The target was the archaeal ribosome-associated translation inhibitor RaiA.

Target sequence: MTIELGGSITLVGFKERDPAELVVVKKLVGAYARKITDASSGFEGLTVSMKPVHKQGDSEKFEVHAKVLLAGKPQVSEVTDRNLFVALDSALKKLTASLA

Starting nanobody, numbered sequentially along its chain: EVQLVESGGGLVQPGGSLTLSCAASGFTVSDYDMAWYRQAPGKKRELVAGIFSVGVAFYMDSVKGRFTISRDNAKNSVYLQMNSLRAEDTAVYYCATRLTGDGPGYSGIYDPDLWGQGTLVTVSS

Predicted structure:
Amino acid sequence: MTIELGGSITLVGFKERDPAELVVVKKLVGAYARKITDASSGFEGLTVSMKPVHKQGDSEKFEVHAKVLLAGKPQVSEVTDRNLFVALDSALKKLTASLA
Amino acid sequence: EVQLVESGGGLVQPGGSLTLSCAASGFTVSDYDMAWYRQAPGKKRELVAGIFSVGVAFYMDSVKGRFTISRDNAKNSVYLQMNSLRAEDTAVYYCATRLTGDGPGYSGIYDPDLWGQGTLVTVSS
């Protein structure tokens, strides 16, 4: 159910995604994790969760939650979008912006 | 004053290579998601490759392994290195981004609102 990326980074709900998608997902999450650790102290972990959401008559959407733990304090974000990479980038960008 | 200007298009033989450039003015490219699109005659404009502001690139299946998107923040430019070109790569290539995307769910890759005028790539024997 989970993928551990090292550096206290966890992906939830991505295990059954296409391997090519996972490469981009891991690169995005890793890039934002680096950005967070470069800009802050006390990084303890980053968890990114995804679940598909399907509405009648609509294309599948992706609900992405991101949570970072800095010196015991969590920050969270949530984005839903029809494109997985847009949802992921937006959630991580939103999370990073909240730390400034 | 805000613009994207593509260059580097031309005529190449199948199997050849070309490097496209996209010079941005009026904004800093590293702050935005950037994309290359192309439009072949009689077809709709399609995404080719993108690079997120954090520097992560991705590619459509039709060009994966042959094309490379990159950016040079010092020159405020984005590039598309095209290798192993095929006749079906013939198109006008556009650089694109979204400048008004202040919110979740918007992307300079999938929802561009700023486009260059394009540069023509012709792959012909």

All structures and binding outcomes described here were computed, and none was measured.

## Design 1: F52M

Bearing the F52M mutation, the binder was predicted to bind far less strongly than the starting sequence. Phe52, in CDR2, had rested against the target's Leu28, Phe85 and Asp89. With methionine there, the binder could not be placed reliably. Methionine is hydrophobic but flexible, which suggested that this patch needed the shape of a flat, rigid ring. The starting sequence remained the parent.

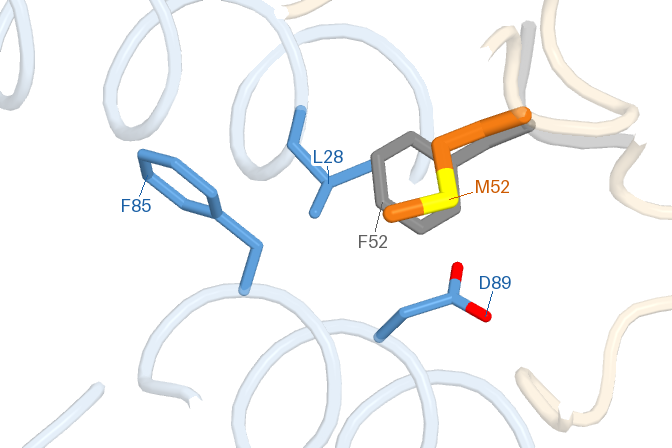
F52M beside target Leu28, Phe85 and Asp89, with the old side chain in gray, the new one in orange and target residues in blue. Dashes in these pictures mark polar contacts in a single prediction; the text follows the consensus of the predictions, so the two can differ.

## Design 2: V56Y

When V56Y was applied, predicted binding weakened sharply. In the parent sequence, Val56 of CDR2 lay against Lys27 and Leu28 on a target helix. The variant had no dependable pose, possibly because tyrosine was too bulky for a space that suited a compact valine.

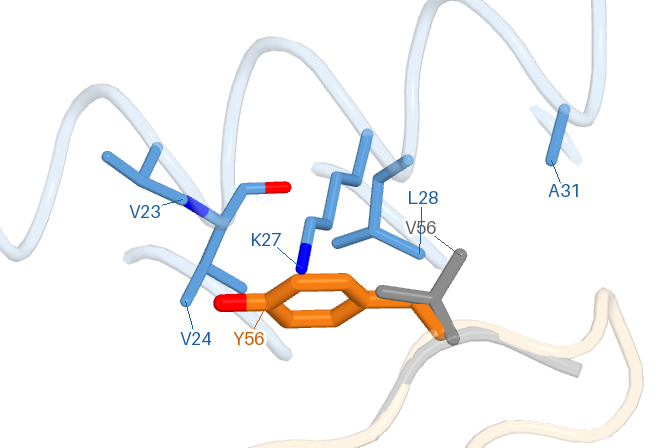
V56Y laid onto the parent's pose, with target Val23, Val24, Lys27, Leu28 and Ala31.

## Design 3: F52R + V56E

F52R + V56E was roughly neutral for predicted binding and was not carried forward. The binder sat differently on the target. Arg52 found no lasting partner to replace Leu28, Phe85 and Asp89, while Glu56 left Lys27 and Leu28 for a salt bridge with the target's Arg34. The tie therefore described another binding arrangement and gave no evidence that the original, largely hydrophobic patch accepted charges.

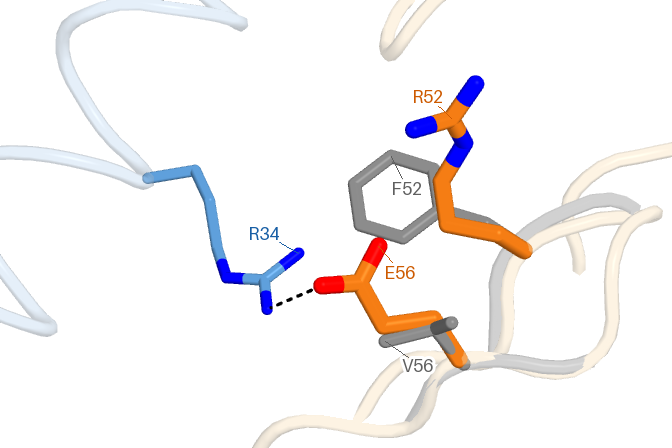
F52R + V56E near target Arg34, with the parent binder laid onto the variant's pose.

## Design 4: D33E + V54N

The D33E + V54N variant was expected to bind much less avidly than the parent sequence, and its position on the target was uncertain. Asp33 in CDR1 had formed a salt bridge with the target's Lys93 while lying near the like charge of Asp89. Val54 in CDR2 had covered target Ala31 and Tyr32. Glutamate extended the negative charge, and asparagine made a nonpolar contact residue polar. Either or both could have caused the loss.

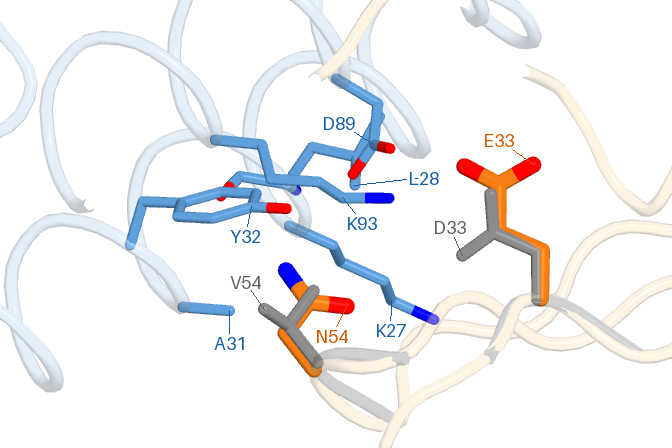
D33E + V54N laid onto the parent's pose, with target Ala31, Tyr32, Asp89 and Lys93 among the residues drawn.

## Design 5: Y106F

The Y106F variant's predicted affinity was about maintained, and the parent sequence was kept. Tyr106 in CDR3 had only grazed the target's Val86 and Ser90, and Phe106 just brushed Ser90. The tyrosine hydroxyl seemed to contribute little at this edge of the interface.

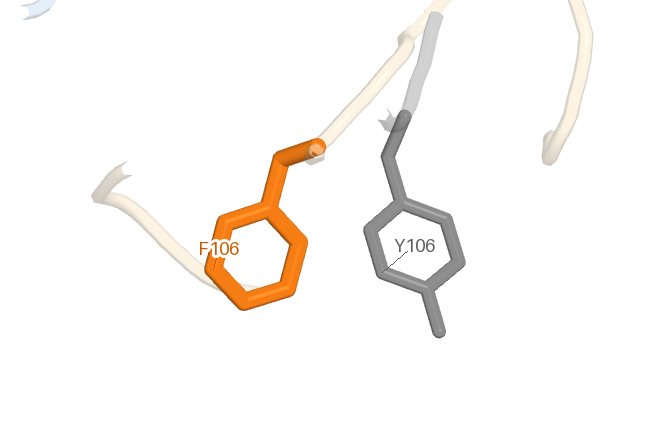
The Y106F mutation, with no target residue near enough to be drawn.

## Design 6: F52Y

With F52Y, the binder was modelled as binding far less strongly, and no trustworthy pose emerged. The mutation added only a hydroxyl to the ring that had met the target's Leu28, Phe85 and Asp89. Aromatic character alone was apparently insufficient: the hydroxyl may have lacked room, or been costly to bury without a well-placed hydrogen-bond partner.

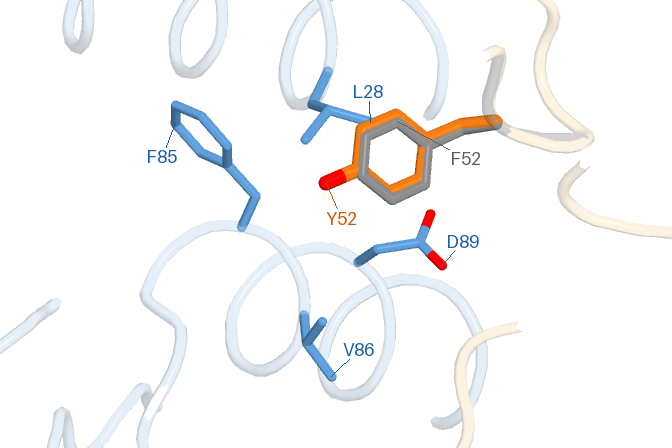
F52Y laid onto the parent's pose, beside target Leu28, Phe85, Val86 and Asp89.

## Design 7: P104L

When P104L was applied, predicted binding stayed about the same. Pro104 in CDR3 had made no consistent contact, whereas leucine reached the target's Lys94. Leaning on a flexible lysine side chain may have been worth little, or the gain may have been offset by losing proline's restraint on the loop. The mutation was not retained.

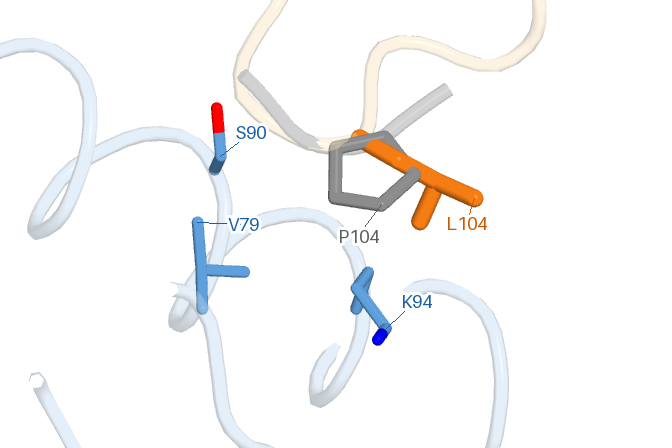
P104L with target Val79, Ser90 and Lys94.

## Design 8: V56P + Y106T

V56P + Y106T was strongly unfavorable for predicted binding and left the complex poorly defined. Proline, which removes a backbone NH and restricts the chain, may have distorted CDR2 where Val56 had met the target's Lys27 and Leu28. Tyr106 had only skimmed target Val86 and Ser90, but threonine removed a ring that Y106F had preserved, so that mutation could not be assumed harmless.

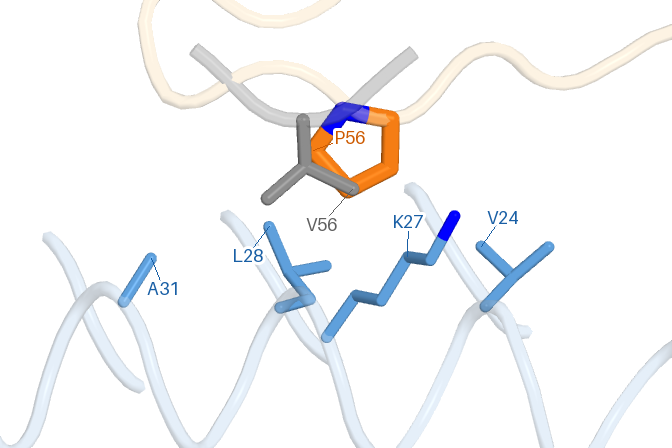
V56P beside target Val24, Lys27, Leu28 and Ala31.

## Design 9: V29I + D33N

The V29I + D33N variant was predicted to bind more avidly than the parent sequence and replaced it. Asn33 gave up the salt bridge to the target's Lys93 but hydrogen-bonded to Asp89, turning a like-charged neighbor into a partner. The backbone of binder Tyr106 also gained a hydrogen bond to target Ser90.

Position 29 in CDR1 had no persistent target contact as either valine or isoleucine. Relief of charge repulsion at position 33 was thus the likelier explanation, although the mutations were not tested separately and Ile29 could have influenced the loop's shape.

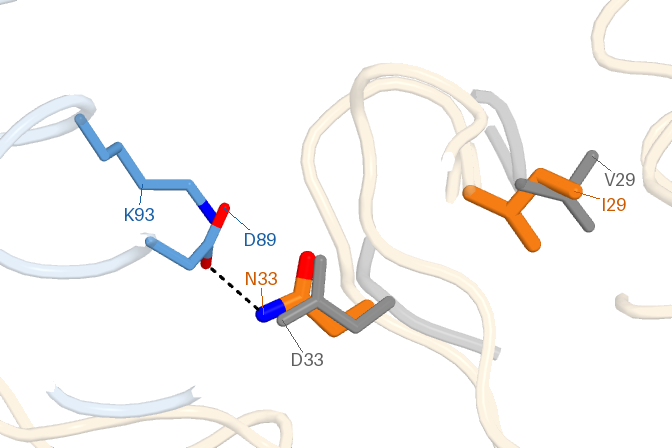
V29I + D33N with target Asp89 and Lys93.

## Design 10: F52I + Y110N

The F52I + Y110N variant's predicted affinity decreased steeply, and no reliable pose was found. Isoleucine replaced the ring facing the target's Leu28, Phe85 and Asp89. Asparagine replaced Tyr110 of CDR3, which had lain against target Asn83 and Val86 and hydrogen-bonded to Asn83. Losing both aromatic surfaces probably cost substantial packing, but their shares could not be separated.

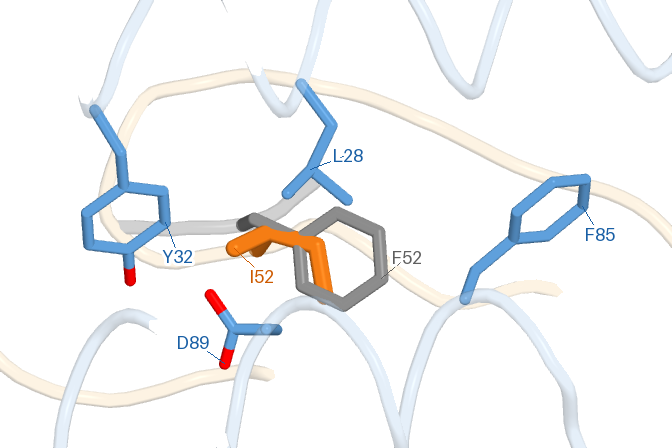
F52I beside target Leu28, Tyr32, Phe85 and Asp89.

## Design 11: F58L

Bearing F58L, the binder was predicted to bind far more strongly, and the mutation joined V29I + D33N in the parent sequence. Phe58 in CDR2 had pressed against the target's Val24 and Phe85, while the smaller leucine scarcely reached Phe85. Elsewhere, binder Pro104 gained contact with Val79 on a target strand, Phe52 lost its contact with target Phe85, and Tyr110 lost its hydrogen bond to target Asn83.

These contacts did not readily explain so large a gain. One possibility was that less bulk at position 58 let the whole nanobody settle more comfortably against the target.

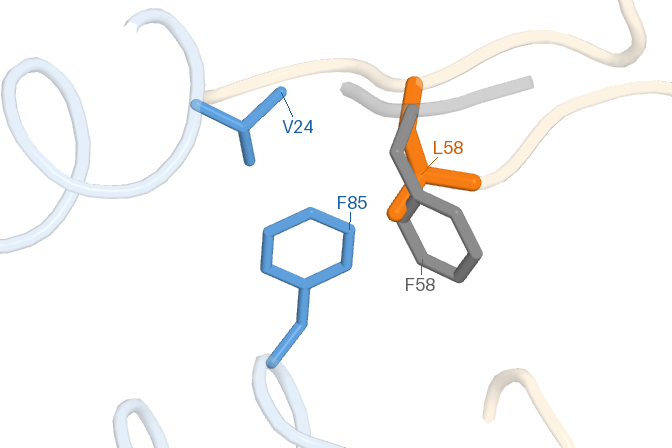
F58L with target Val24 and Phe85.

## Design 12: F52M

When F52M was applied to the updated parent sequence, predicted binding weakened greatly. Phe52 by then touched only the target's Leu28 and Asp89, yet methionine again left the binder without a credible placement. The same result in both backgrounds suggested that the ring's value did not depend on reaching target Phe85.

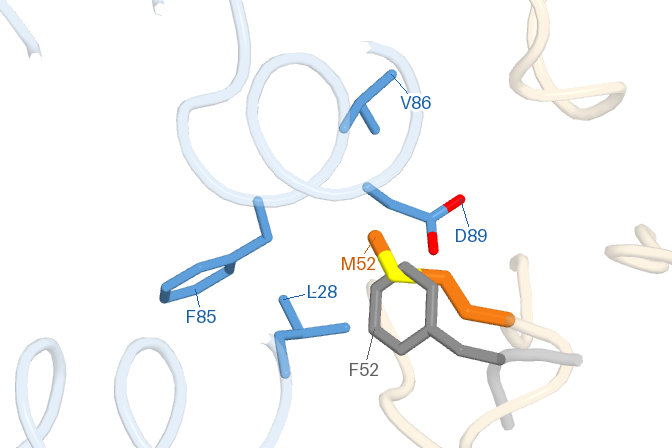
F52M among target Leu28, Phe85, Val86 and Asp89.

## Design 13: N33T + P104W

N33T + P104W was computed to be highly unfavorable for binding. Thr33 made only glancing contact with the target's Asp89, without asparagine's hydrogen bond. Trp104 lay against target Lys93 and Lys94 instead of Val79. The large new ring apparently did not compensate for what was lost, though either mutation could have dominated the result.

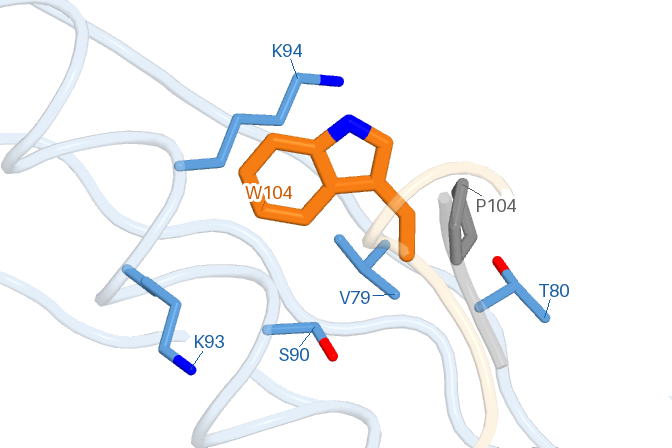
P104W with target Val79, Thr80, Ser90, Lys93 and Lys94.

## Design 14: Y110M

The Y110M variant was expected to bind less avidly than the parent sequence. Met110 touched the target's Asn83 and Val86 just as tyrosine had, so a change of partners did not account for the decline. A broad, rigid ring may have covered this surface better than a flexible chain, even with no hydrogen bond to Asn83.

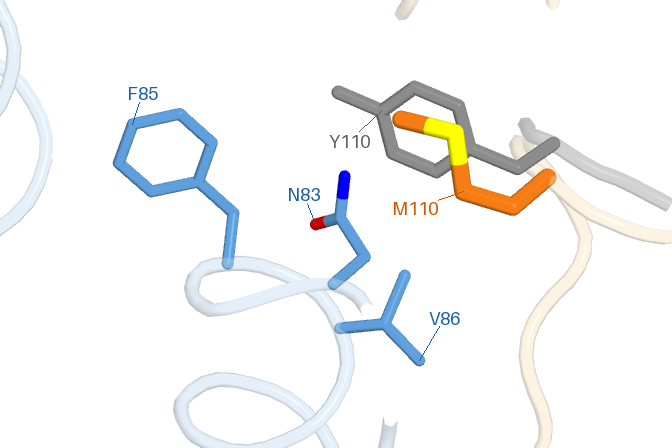
Y110M beside target Asn83, Phe85 and Val86.

## Design 15: N33K

The N33K variant's modelled affinity decreased sharply. Lys33 replaced the hydrogen bond to the target's Asp89 with packing and a salt bridge, but the rest of the interface shifted. Binder Phe52 and Leu58 both came against target Phe85, Pro104 lost target Val79, and the binder's Asp102 came close to the similarly charged Asp89.

This partly reversed the contact changes seen with F58L. Accommodating the long lysine, together with the new repulsion, may have cost more than the salt bridge returned.

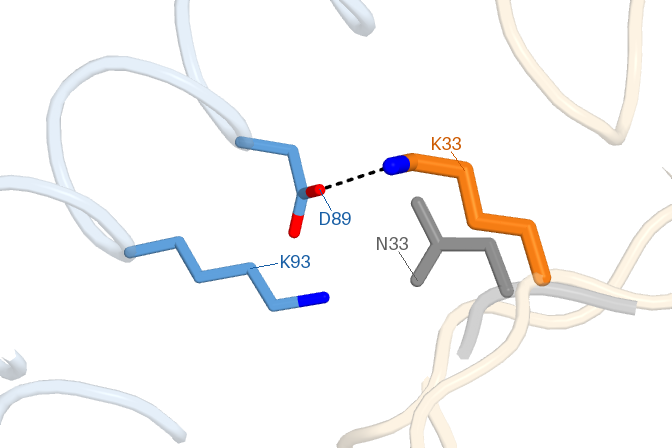
N33K with target Asp89 and Lys93.

## Design 16: P104S + Y110H

Carrying P104S + Y110H, the binder was predicted to bind less strongly. Ser104 did not sustain proline's contact with the target's Val79, and His110 kept Val86 but lost Asn83. Both mutations put more polar side chains into CDR3 and thinned its packing, a plausible cause that could not be assigned to either alone.

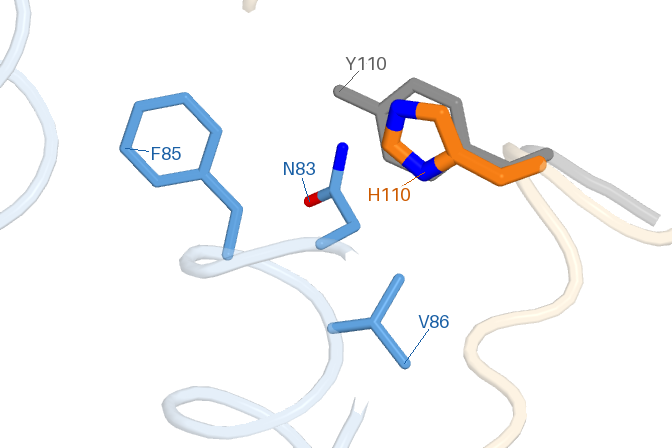
Y110H beside target Asn83, Phe85 and Val86.

## Design 17: V54I + P104S

When V54I + P104S was applied, computed binding weakened. Ile54 retained the target's Ala31 and Tyr32 and also reached Lys35, and binder Ser53 gained a hydrogen bond to target Lys93. Ser104 again lost target Val79. The decline in both designs containing P104S pointed toward the missing proline, but serine was never tested alone, and the effect of Ile54 remained unresolved.

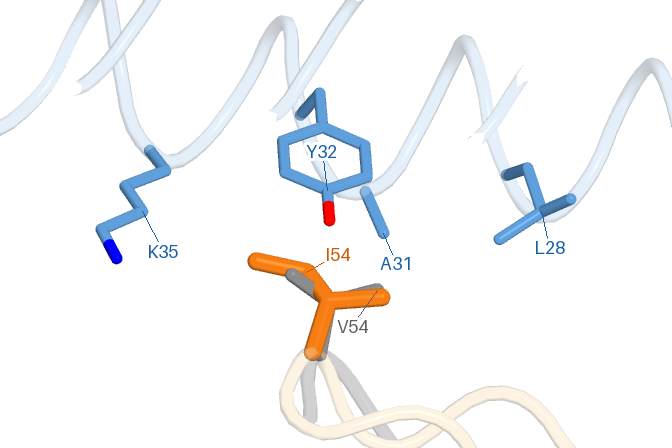
V54I with target Leu28, Ala31, Tyr32 and Lys35.

## Design 18: S107F

S107F was unfavorable for predicted binding. Ser107 in CDR3 had fitted against the target's Val86, whereas phenylalanine lay against Lys93. The ring was probably too large for serine's place, and its contact with a mobile lysine seemed a poor substitute.

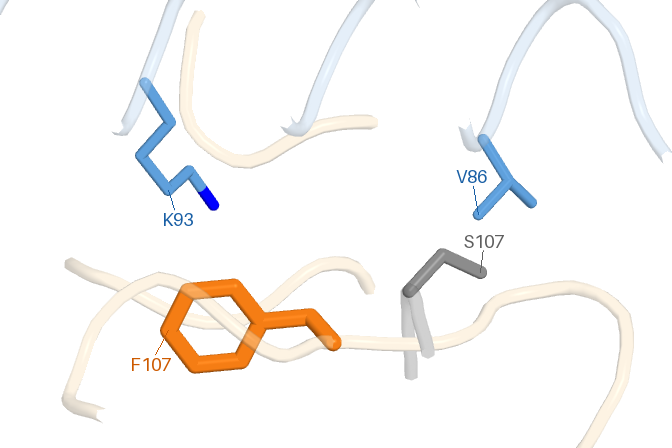
S107F with target Val86 and Lys93.

## Design 19: F52E + V54L

The F52E + V54L variant was predicted to bind far less avidly than the parent sequence and had no well-defined pose. Glutamate put a negative charge where Phe52 had met the target's hydrophobic Leu28 and acidic Asp89, a likely mismatch with both. Leucine also changed the size and branching of the side chain facing target Ala31 and Tyr32, so it may have added to the loss.

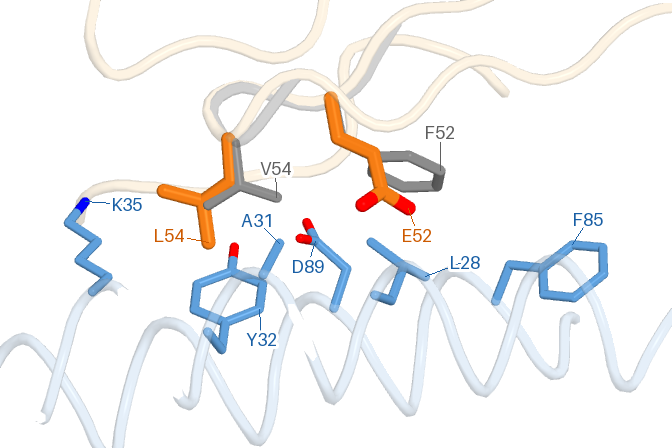
F52E + V54L laid onto the parent's pose, with target Leu28, Ala31, Tyr32, Lys35, Phe85 and Asp89.

## The best design

Design 11, carrying V29I + D33N + F58L, was the best overall and was predicted to bind far more strongly than the starting nanobody.

Final sequence: EVQLVESGGGLVQPGGSLTLSCAASGFTISDYNMAWYRQAPGKKRELVAGIFSVGVALYMDSVKGRFTISRDNAKNSVYLQMNSLRAEDTAVYYCATRLTGDGPGYSGIYDPDLWGQGTLVTVSS

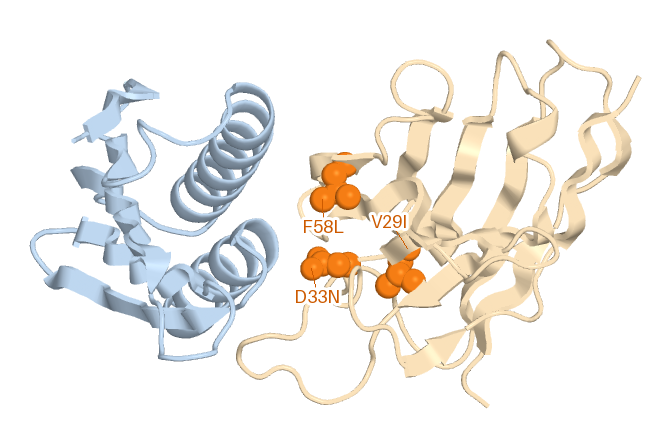
The final complex, with the target in pale blue, the binder in pale orange and the side chains of V29I + D33N + F58L as orange spheres.

## What the predictions favored

In the confidently modelled final interface, CDR2 supplied a hydrophobic face. Phe52 met the target's Leu28 and Asp89, Val54 met Ala31 and Tyr32, and Val56 met Lys27 and Leu28. Phenylalanine at 52 was the clearest preference, since even methionine and tyrosine fared far worse. Compact valines were favored at 54 and 56, although 54 was only ever changed alongside another position. At 58, leucine was strongly preferred to phenylalanine despite touching the target less.

In CDR1, the predictions favored a neutral amide at 33 to hydrogen-bond with the target's Asp89, a choice that arrived together with Ile29. The backbone of binder Asp31 hydrogen-bonded to target Lys93. In CDR3, they favored a small residue at 107 against target Val86, tyrosine at 110 against Asn83 and Val86, and, less certainly, proline at 104 against Val79.

For this pose, the predictions argued against replacing Phe52, placing either charge at 33, putting large rings at 56, 58 or 107, and shrinking Tyr110. New contacts with the target's lysines never came with a predicted gain in binding. Side chains that fitted the existing surface generally did better than those that reached for more of it.